The target is an MSMEG_0570 family protein from bacteria.

Target sequence: MPEMCFQIRWPDGQEENCYSPSLVIGDFLTPGQQYPVRDFVARCEQALTEASSRVQQKYGYFCSSAMDQLGRIQERAGHFETDPDGSVAVEAFKPGRR

Starting nanobody, numbered sequentially along the chain: QVQLVESGGGLVQPGGSLRLSCAASGSVRYITSAGWYRQAPGEQRESVASMPSLYGTEYADSVKGRFTISRDNAKNTVALQMNSLKPEDTAVYYCHARILSSRGLNDYWGQGTQVTVSS

Co-folded model of the target and the binder:
Amino acid sequence: MPEMCFQIRWPDGQEENCYSPSLVIGDFLTPGQQYPVRDFVARCEQALTEASSRVQQKYGYFCSSAMDQLGRIQERAGHFETDPDGSVAVEAFKPGRR
Amino acid sequence: QVQLVESGGGLVQPGGSLRLSCAASGSVRYITSAGWYRQAPGEQRESVASMPSLYGTEYADSVKGRFTISRDNAKNTVALQMNSLKPEDTAVYYCHARILSSRGLNDYWGQGTQVTVSS
């Protein structure tokens, strides 16, 4: 199962390289698109739990890295809770862990 | 195996409050979404409150301002605080959740808990 990273930019301009153990992220996010922070978090929640489920189905183990990534996204998103105009930009997808 | 069990229902007078709780047990790793539904006799089941995501909440118009849904990920519980209850809120209340478990990502329903609002 191919893994990937998705590169994002938060509303304050900070960039983050996010990990997924599955390409399923591409079903929820599109490079070049921006998403309101809460919409971005909802998409990542669905995508990364689906990715963890696929790892469980295929290899029989729970992917803690996917859930750790989701936790970091959720924590960071909390910093923009009061910004109704804040958006996260999805800049690129990259194959592999980096 | 994962089970959802509702609690906190009962009989209450109009204007009163109840807190429903929904406990997920078994190999629960993460609750991705959750909601409360209700069904009165002779009625269709309707959505009351939901958390389609961790930070998102949605409410039926008839309960806005009176009901609050919440989730405690550490305890794998979902709650519904019901204030200013009306006779029209009388129904069986069902918990729903989408849960990542040792069996993957699946949807689960509780058995329901009766809420009766009457003088």
């Amino acid at each position: 199962m191919p893994e990937m990273c998705f590169q994002i930019r938060w509303p304050d301009g900070q960039e983050e390289n996010c990990y997924s153990p599955s390409l399923v992220i591409g079903d929820f996010l599109t490079p070049g698109q921006q998403y309101p922070v809460r919409d971005f978090v909802a998409r990542c929640e669905q995508a990364l739990t689906e990715a963890s489920s696929r790892v469980q189905q295929k290899y029989g183990y729970f992917c803690s890295s996917a859930m750790d990534q989701l936790g970091r996204i959720q924590e960071r998103a909390g910093h923009f809770e009061t910004d109704p105009d804040g958006s996260v930009a999805v800049e690129a997808f990259k194959p592999g862990r980096r | 195996q994962v089970q959802l069990v509702e609690s906190g229902g009962g009989l209450v007078q109009p204007g009163g409050s109840l807190r429903l709780s929904c406990a997920a047990s078994g190999s629960v790793r993460y609750i991705t979404s959750a909601g409360w539904y209700r069904q009165a006799p002779g009625e269709q089941r309707e959505s009351v409150a939901s958390m389609p995501s961790l930070y998102g909440t949605e409410y039926a118009d008839s309960v806005k301002g009176r009901f609050t849904i919440s989730r405690d990920n550490a305890k794998n519980t979902v709650a519904l605080q019901m204030n200013s209850l009306k006779p029209e809120d009388t129904a069986v209340y069902y918990c729903h959740a989408r849960i990542l478990s040792s069996r993957g990502l699946n949807d689960y329903w509780g058995q329901g808990t009766q809420v009766t609002v009457s003088s």

All structures and binding effects described here came from computational prediction, and none was measured in a laboratory.

## Candidate 1: T32R+L54S

The swaps T32R+L54S were predicted to help binding. In CDR1, Thr32 had rested against the target's Thr49; the longer Arg32 hydrogen-bonded to that residue and also reached the target's Glu45. In CDR2, Ser54 kept the backbone hydrogen bond that Leu54 had made to Glu45, and replaced nonpolar contact with the target's Gln74 by hydrogen bonds to both residues. Polar partners plausibly suited this helical surface, though neither swap was tested alone. This became the running best.

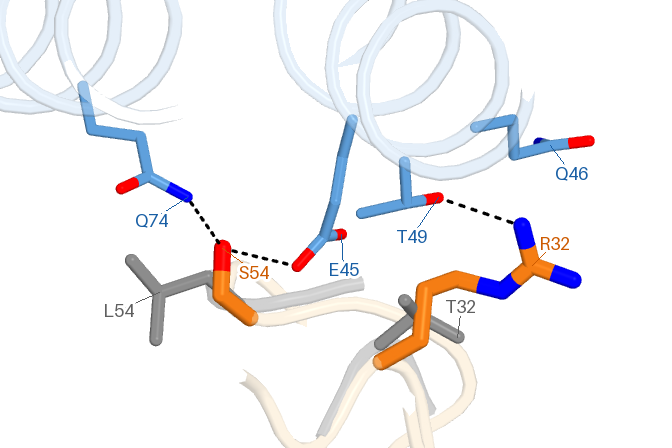
T32R+L54S beside target Glu45, Gln46, Thr49 and Gln74, with old side chains gray, new ones orange and target residues blue. Each close-up shows one of several predicted models, with close polar atoms joined by dashes; the text goes by what most predictions agree on, which may be fewer bonds.

## Candidate 2: R29S+T57I+L105Y

Introducing R29S+T57I+L105Y brought a steep decline in predicted binding. Arg29 in CDR1 had lain against Phe62 in a target loop, Leu105 in CDR3 had made a backbone hydrogen bond to the target's Ser53, and Thr57 in CDR2 had no steady contact. The variant could not be placed reliably, so its new contacts were unknown, and the swaps were dropped.

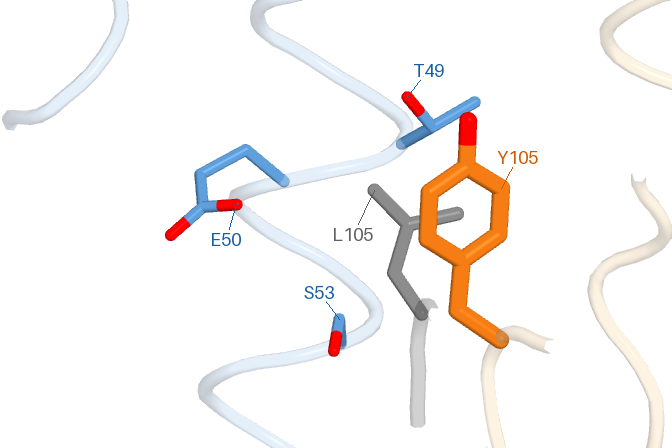
L105Y near target Thr49, Glu50 and Ser53.

## Candidate 3: Y55E+S102Y

In the model, Y55E+S102Y appeared to leave the binder far worse at binding, with no dependable pose. Tyr55 in CDR2 had covered the target's Arg38 and Val41, and Ser102 in CDR3 had a backbone hydrogen bond to the target's Gln56. Glutamate might have paired with Arg38, but would be a poor cover for valine. Either swap could have been responsible, and neither was kept.

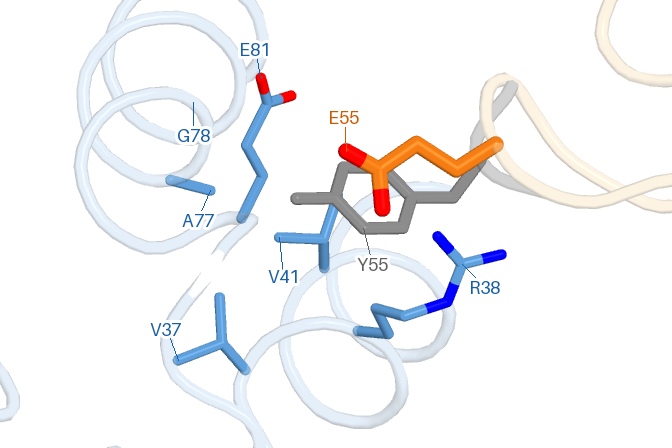
Y55E laid onto the earlier pose, near target Val37, Arg38, Val41 and Ala77.

## Candidate 4: S54N

With S54N introduced, predicted affinity fell sharply and the pose became uncertain. The binder's Ser54 had hydrogen-bonded to the target's Glu45 and Gln74. Asparagine can form such bonds too, and the similarly sized leucine had fitted here, so neither polarity nor size explained the loss. The flat amide may have had the wrong geometry. Ser54 stayed.

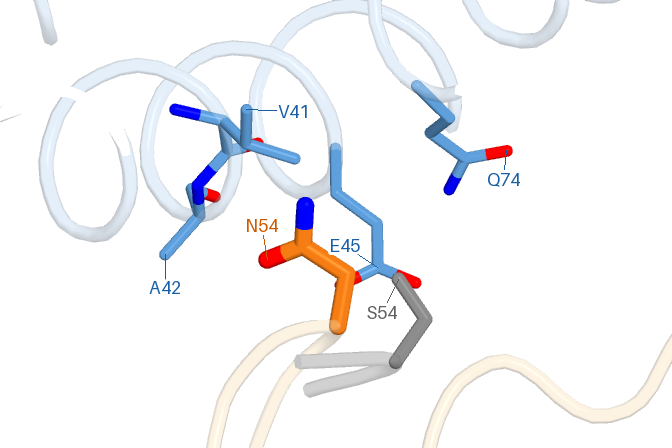
S54N laid onto the earlier pose, among target Val41, Ala42, Glu45 and Gln74.

## Candidate 5: R29Y+S53M

When R29Y+S53M went into the binder, modelled binding weakened. Tyr29 still met the target's Phe62. In CDR2, Ser53 had only grazed the target's Ala42 and Glu45, whereas Met53 settled against Ala42 and Gln46. Elsewhere, the binder's Leu100 lost contact with Phe62. Extra contact at one site thus did not guarantee a better interface, and the pair was dropped.

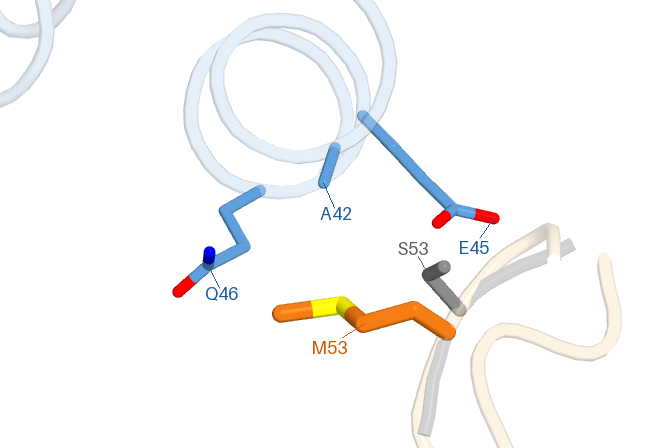
S53M beside target Ala42, Glu45 and Gln46.

## Candidate 6: R29S+L105Y

Next came R29S+L105Y, which was predicted to hurt binding badly. As in candidate 2, no reliable complex emerged, so T57I was not needed for that collapse. Serine may have been too short to replace Arg29 against the target's Phe62, or tyrosine may have displaced the Leu105 backbone from the target's Ser53. The running best stood.

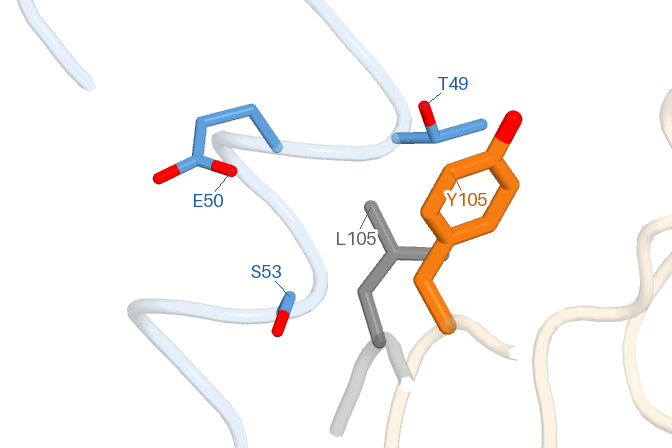
L105Y shown with target Thr49, Glu50 and Ser53.

## Candidate 7: S53Y+L100Q+G104T

Combining S53Y+L100Q+G104T gave a large drop in computed binding and left the placement unresolved. Leu100 in CDR3 had nestled against the target's Ser53, Phe62 and Met67, a largely nonpolar patch that glutamine would probably suit less well. The binder's Ser53 and Gly104 had only brushed the target, and larger residues there may have lacked room. All were discarded.

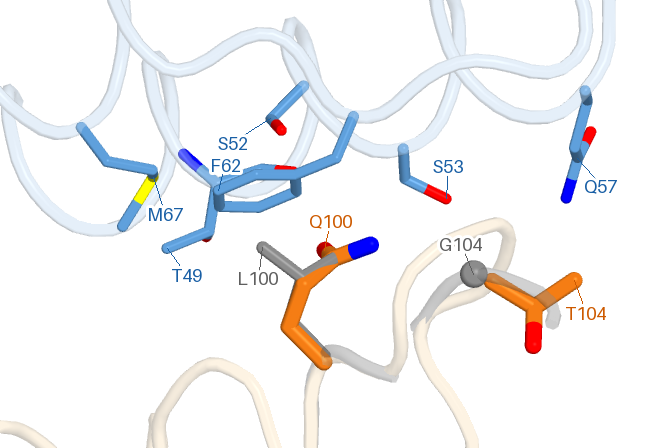
L100Q+G104T laid onto the earlier pose, near target Ser53, Gln57, Phe62 and Met67.

## Candidate 8: Y30H+S54R+G104D

Y30H+S54R+G104D appeared to make the modelled binder much weaker, with no trustworthy pose. Tyr30 in CDR1 had hydrogen-bonded to the target's Glu45 and Gln74 while lying against Thr49, Met67 and Leu70. The shorter histidine probably could not do both jobs. However, the other swaps put charges at Ser54, beside Glu45, and at Gly104, beside the target's Ser53 and Gln56, so the cause stayed open. None was kept.

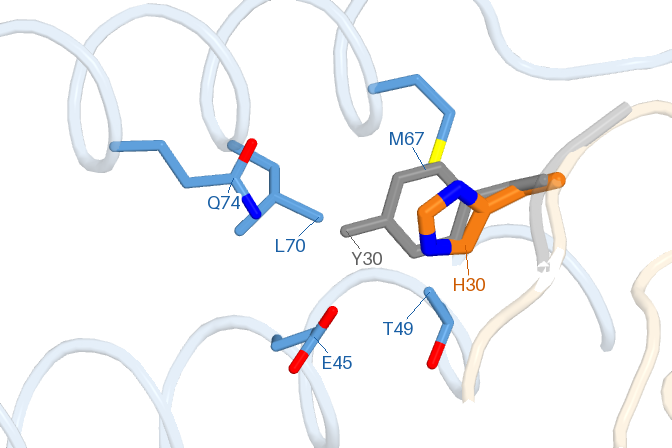
Y30H laid onto the earlier pose, among target Glu45, Thr49, Met67, Leu70 and Gln74.

## Candidate 9: Y55S

With Y55S in place, computed affinity fell steeply and the binder could no longer be positioned with confidence. Serine retained a hydroxyl but lacked the ring that had covered the target's Arg38 and Val41. As this swap came alone, it suggested that the broad aromatic surface was what mattered. Tyr55 was retained.

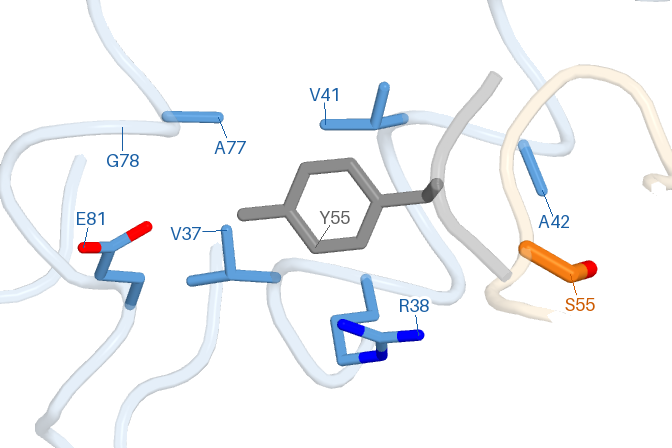
Y55S laid onto the earlier pose, near target Arg38, Val41, Ala42 and Ala77.

## Candidate 10: Y30S+S54D+L100R

Once Y30S+S54D+L100R was introduced, predicted binding weakened drastically, leaving no credible pose. The swaps removed the Tyr30 ring from the target's Met67 and Leu70, put a negative charge near its Glu45, and brought a positive charge to the Leu100 site by its Phe62 and Met67. Each was a plausible liability, none was isolated, and the running best was unchanged.

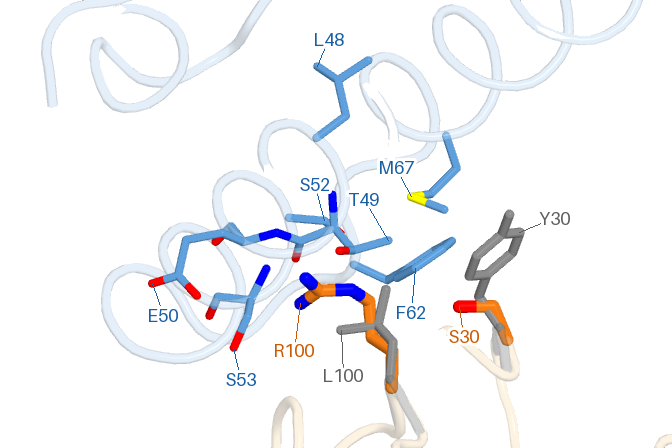
Y30S+L100R laid onto the earlier pose, near target Thr49, Ser53, Phe62 and Met67.

## Candidate 11: R29V

The swap R29V was predicted to hurt binding. Val29 still touched the target's Phe62, but the binder's Leu100 lost that residue and its Arg32 lost contact with the target's Glu45. The short, branched side chain may have altered how the neighbouring loops sat, so touching Phe62 was apparently not enough. Arg29 remained.

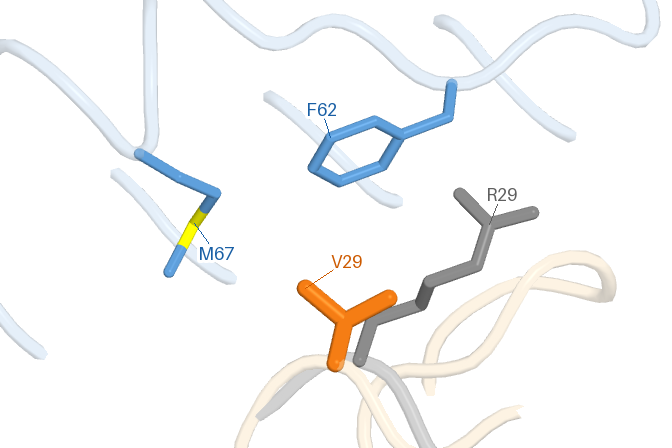
R29V beside target Phe62 and Met67.

## Candidate 12: Y55W

Introducing Y55W produced essentially no shift in predicted binding. Trp55 stayed against the target's Arg38, gave up Val41, and reached Val37, Ala77 and Glu81. The new contacts may simply have offset the lost one, consistent with a site that accepted a large aromatic ring. The running best kept Tyr55.

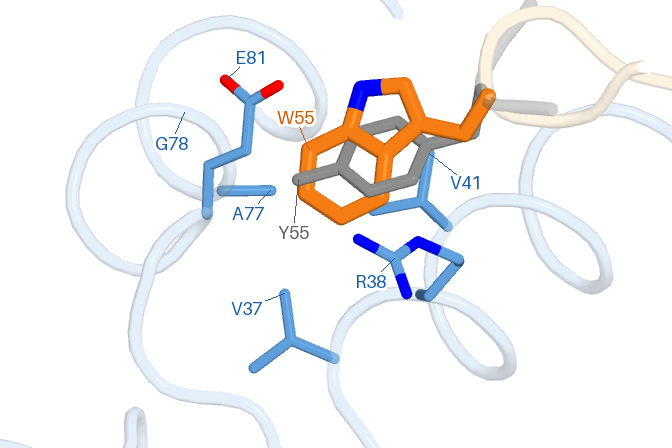
Y55W among target Val37, Arg38, Val41, Ala77 and Glu81.

## Candidate 13: G56Y

In the model, G56Y appeared to leave the binder better at binding. Gly56 in CDR2 had made no steady contact, whereas Tyr56 lay against the target's Ala42. Alanine's small side chain leaves room on a helix for a ring to approach, and covering this surface probably accounted for the gain. This became the running best.

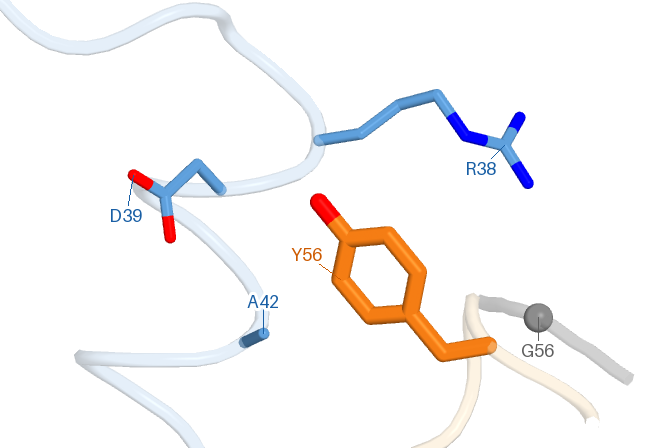
G56Y beside target Arg38, Asp39 and Ala42.

## Candidate 14: R29H+R32L+S54I

With R29H+R32L+S54I introduced, predicted affinity rose. His29 maintained contact with the target's Phe62. Leu32 gave up the hydrogen bonds that Arg32 had been making to the target's Thr49 and Gln46 backbone, and leaned on Glu45 and Gln46. Ile54 lost serine's side-chain bond to Glu45, kept the backbone bond, and fitted against the target's Val41, Glu45 and Gln74. Nonpolar fit may have outweighed the lost polar bonds, though no swap could be credited alone.

The binder's Leu100 gained the target's Thr49 and lost Phe62, so losing Phe62 was unlikely to explain candidates 5 and 11 by itself. All three swaps entered the running best.

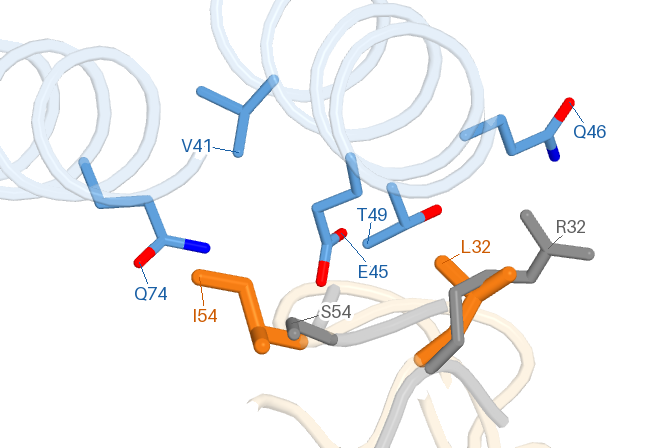
R32L+S54I among target Val41, Glu45, Gln46, Thr49 and Gln74.

## Candidate 15: Y55G+R103N+L105R

When Y55G+R103N+L105R was introduced, modelled binding weakened greatly and no pose could be trusted. Glycine removed the Tyr55 ring from the target's Arg38 and Val41, echoing Y55S. In CDR3, Arg103 had only skimmed the target's Gln56, but replacing Leu105 may also have disturbed its backbone bond to the target's Ser53. The set was dropped.

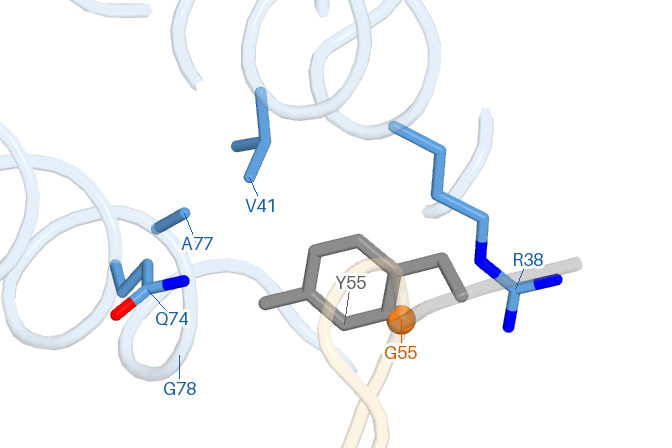
Y55G near target Arg38, Val41, Gln74 and Ala77.

## Candidate 16: L32Y+Y55W

The pair L32Y+Y55W was predicted to hurt binding severely. Tyr32 added the target's Thr49 to leucine's contacts, and Trp55 again left Val41 for the area around Val37, Ala77 and Glu81. The binder's Leu105 gained Thr49 but lost its backbone bond to the target's Ser53, while Tyr30 lost Thr49 and Ile54 lost Val41. Y55W had been neutral in an earlier background, so Tyr32 or the combined bulk may have shifted the binder. Neither swap was kept.

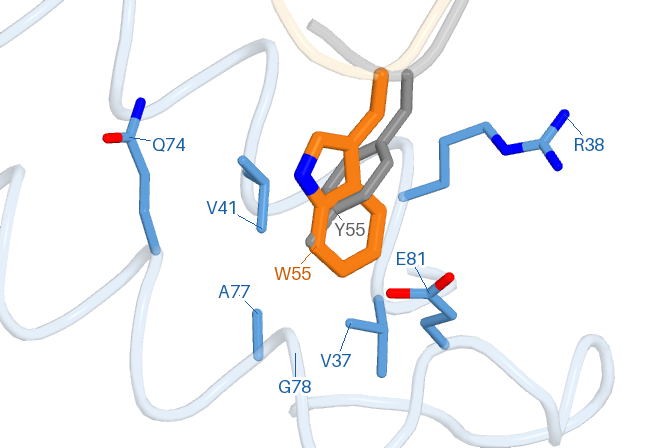
Y55W shown with target Val37, Arg38, Val41, Ala77 and Glu81.

## The design and its target

Candidate 14 was the overall best, carrying R29H+T32L+L54I+G56Y relative to the start. It had a confidently modelled interface and far better predicted binding than the starting nanobody.

Final sequence: QVQLVESGGGLVQPGGSLRLSCAASGSVHYILSAGWYRQAPGEQRESVASMPSIYYTEYADSVKGRFTISRDNAKNTVALQMNSLKPEDTAVYYCHARILSSRGLNDYWGQGTQVTVSS

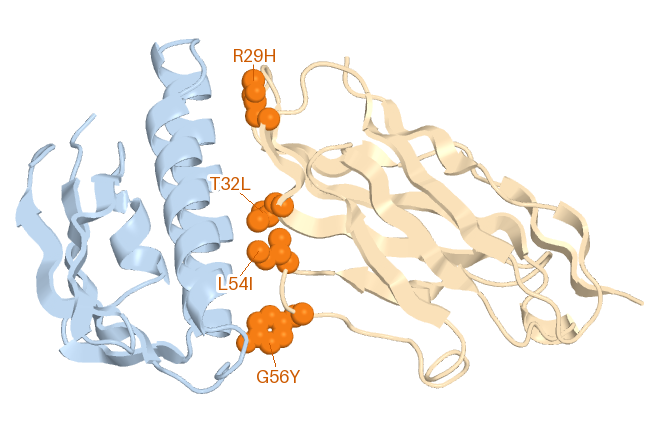
The whole final complex, with the target pale blue, the binder pale orange and side chains that differ from the start as orange spheres.

The predictions favored a binder organized around the target's Glu45, which took a hydrogen bond from Tyr30, a backbone bond from Ile54 and a salt bridge from framework Arg71. Tyr30 also bonded to the target's Gln74 and covered its Met67 and Leu70. Aromatic rings at binder positions 55 and 56 suited the target's Arg38, Val41 and Ala42. In CDR3, nonpolar Leu100 sat against the target's Thr49, Ser52, Ser53 and Met67, while the backbone of Ser101, Gly104 and Leu105 bonded to the target's Gln56 or Ser53.

The favored combination had histidine at binder position 29, facing the target's Phe62, with leucine at 32 and isoleucine at 54, although arginine at 29 and 32 and serine at 54 were also workable. Single swaps argued against valine at 29, asparagine at 54 and serine at 55. Combined swaps gave less certain grounds to avoid replacing Tyr30, Leu100 or Leu105, or pairing bulky rings at 32 and 55.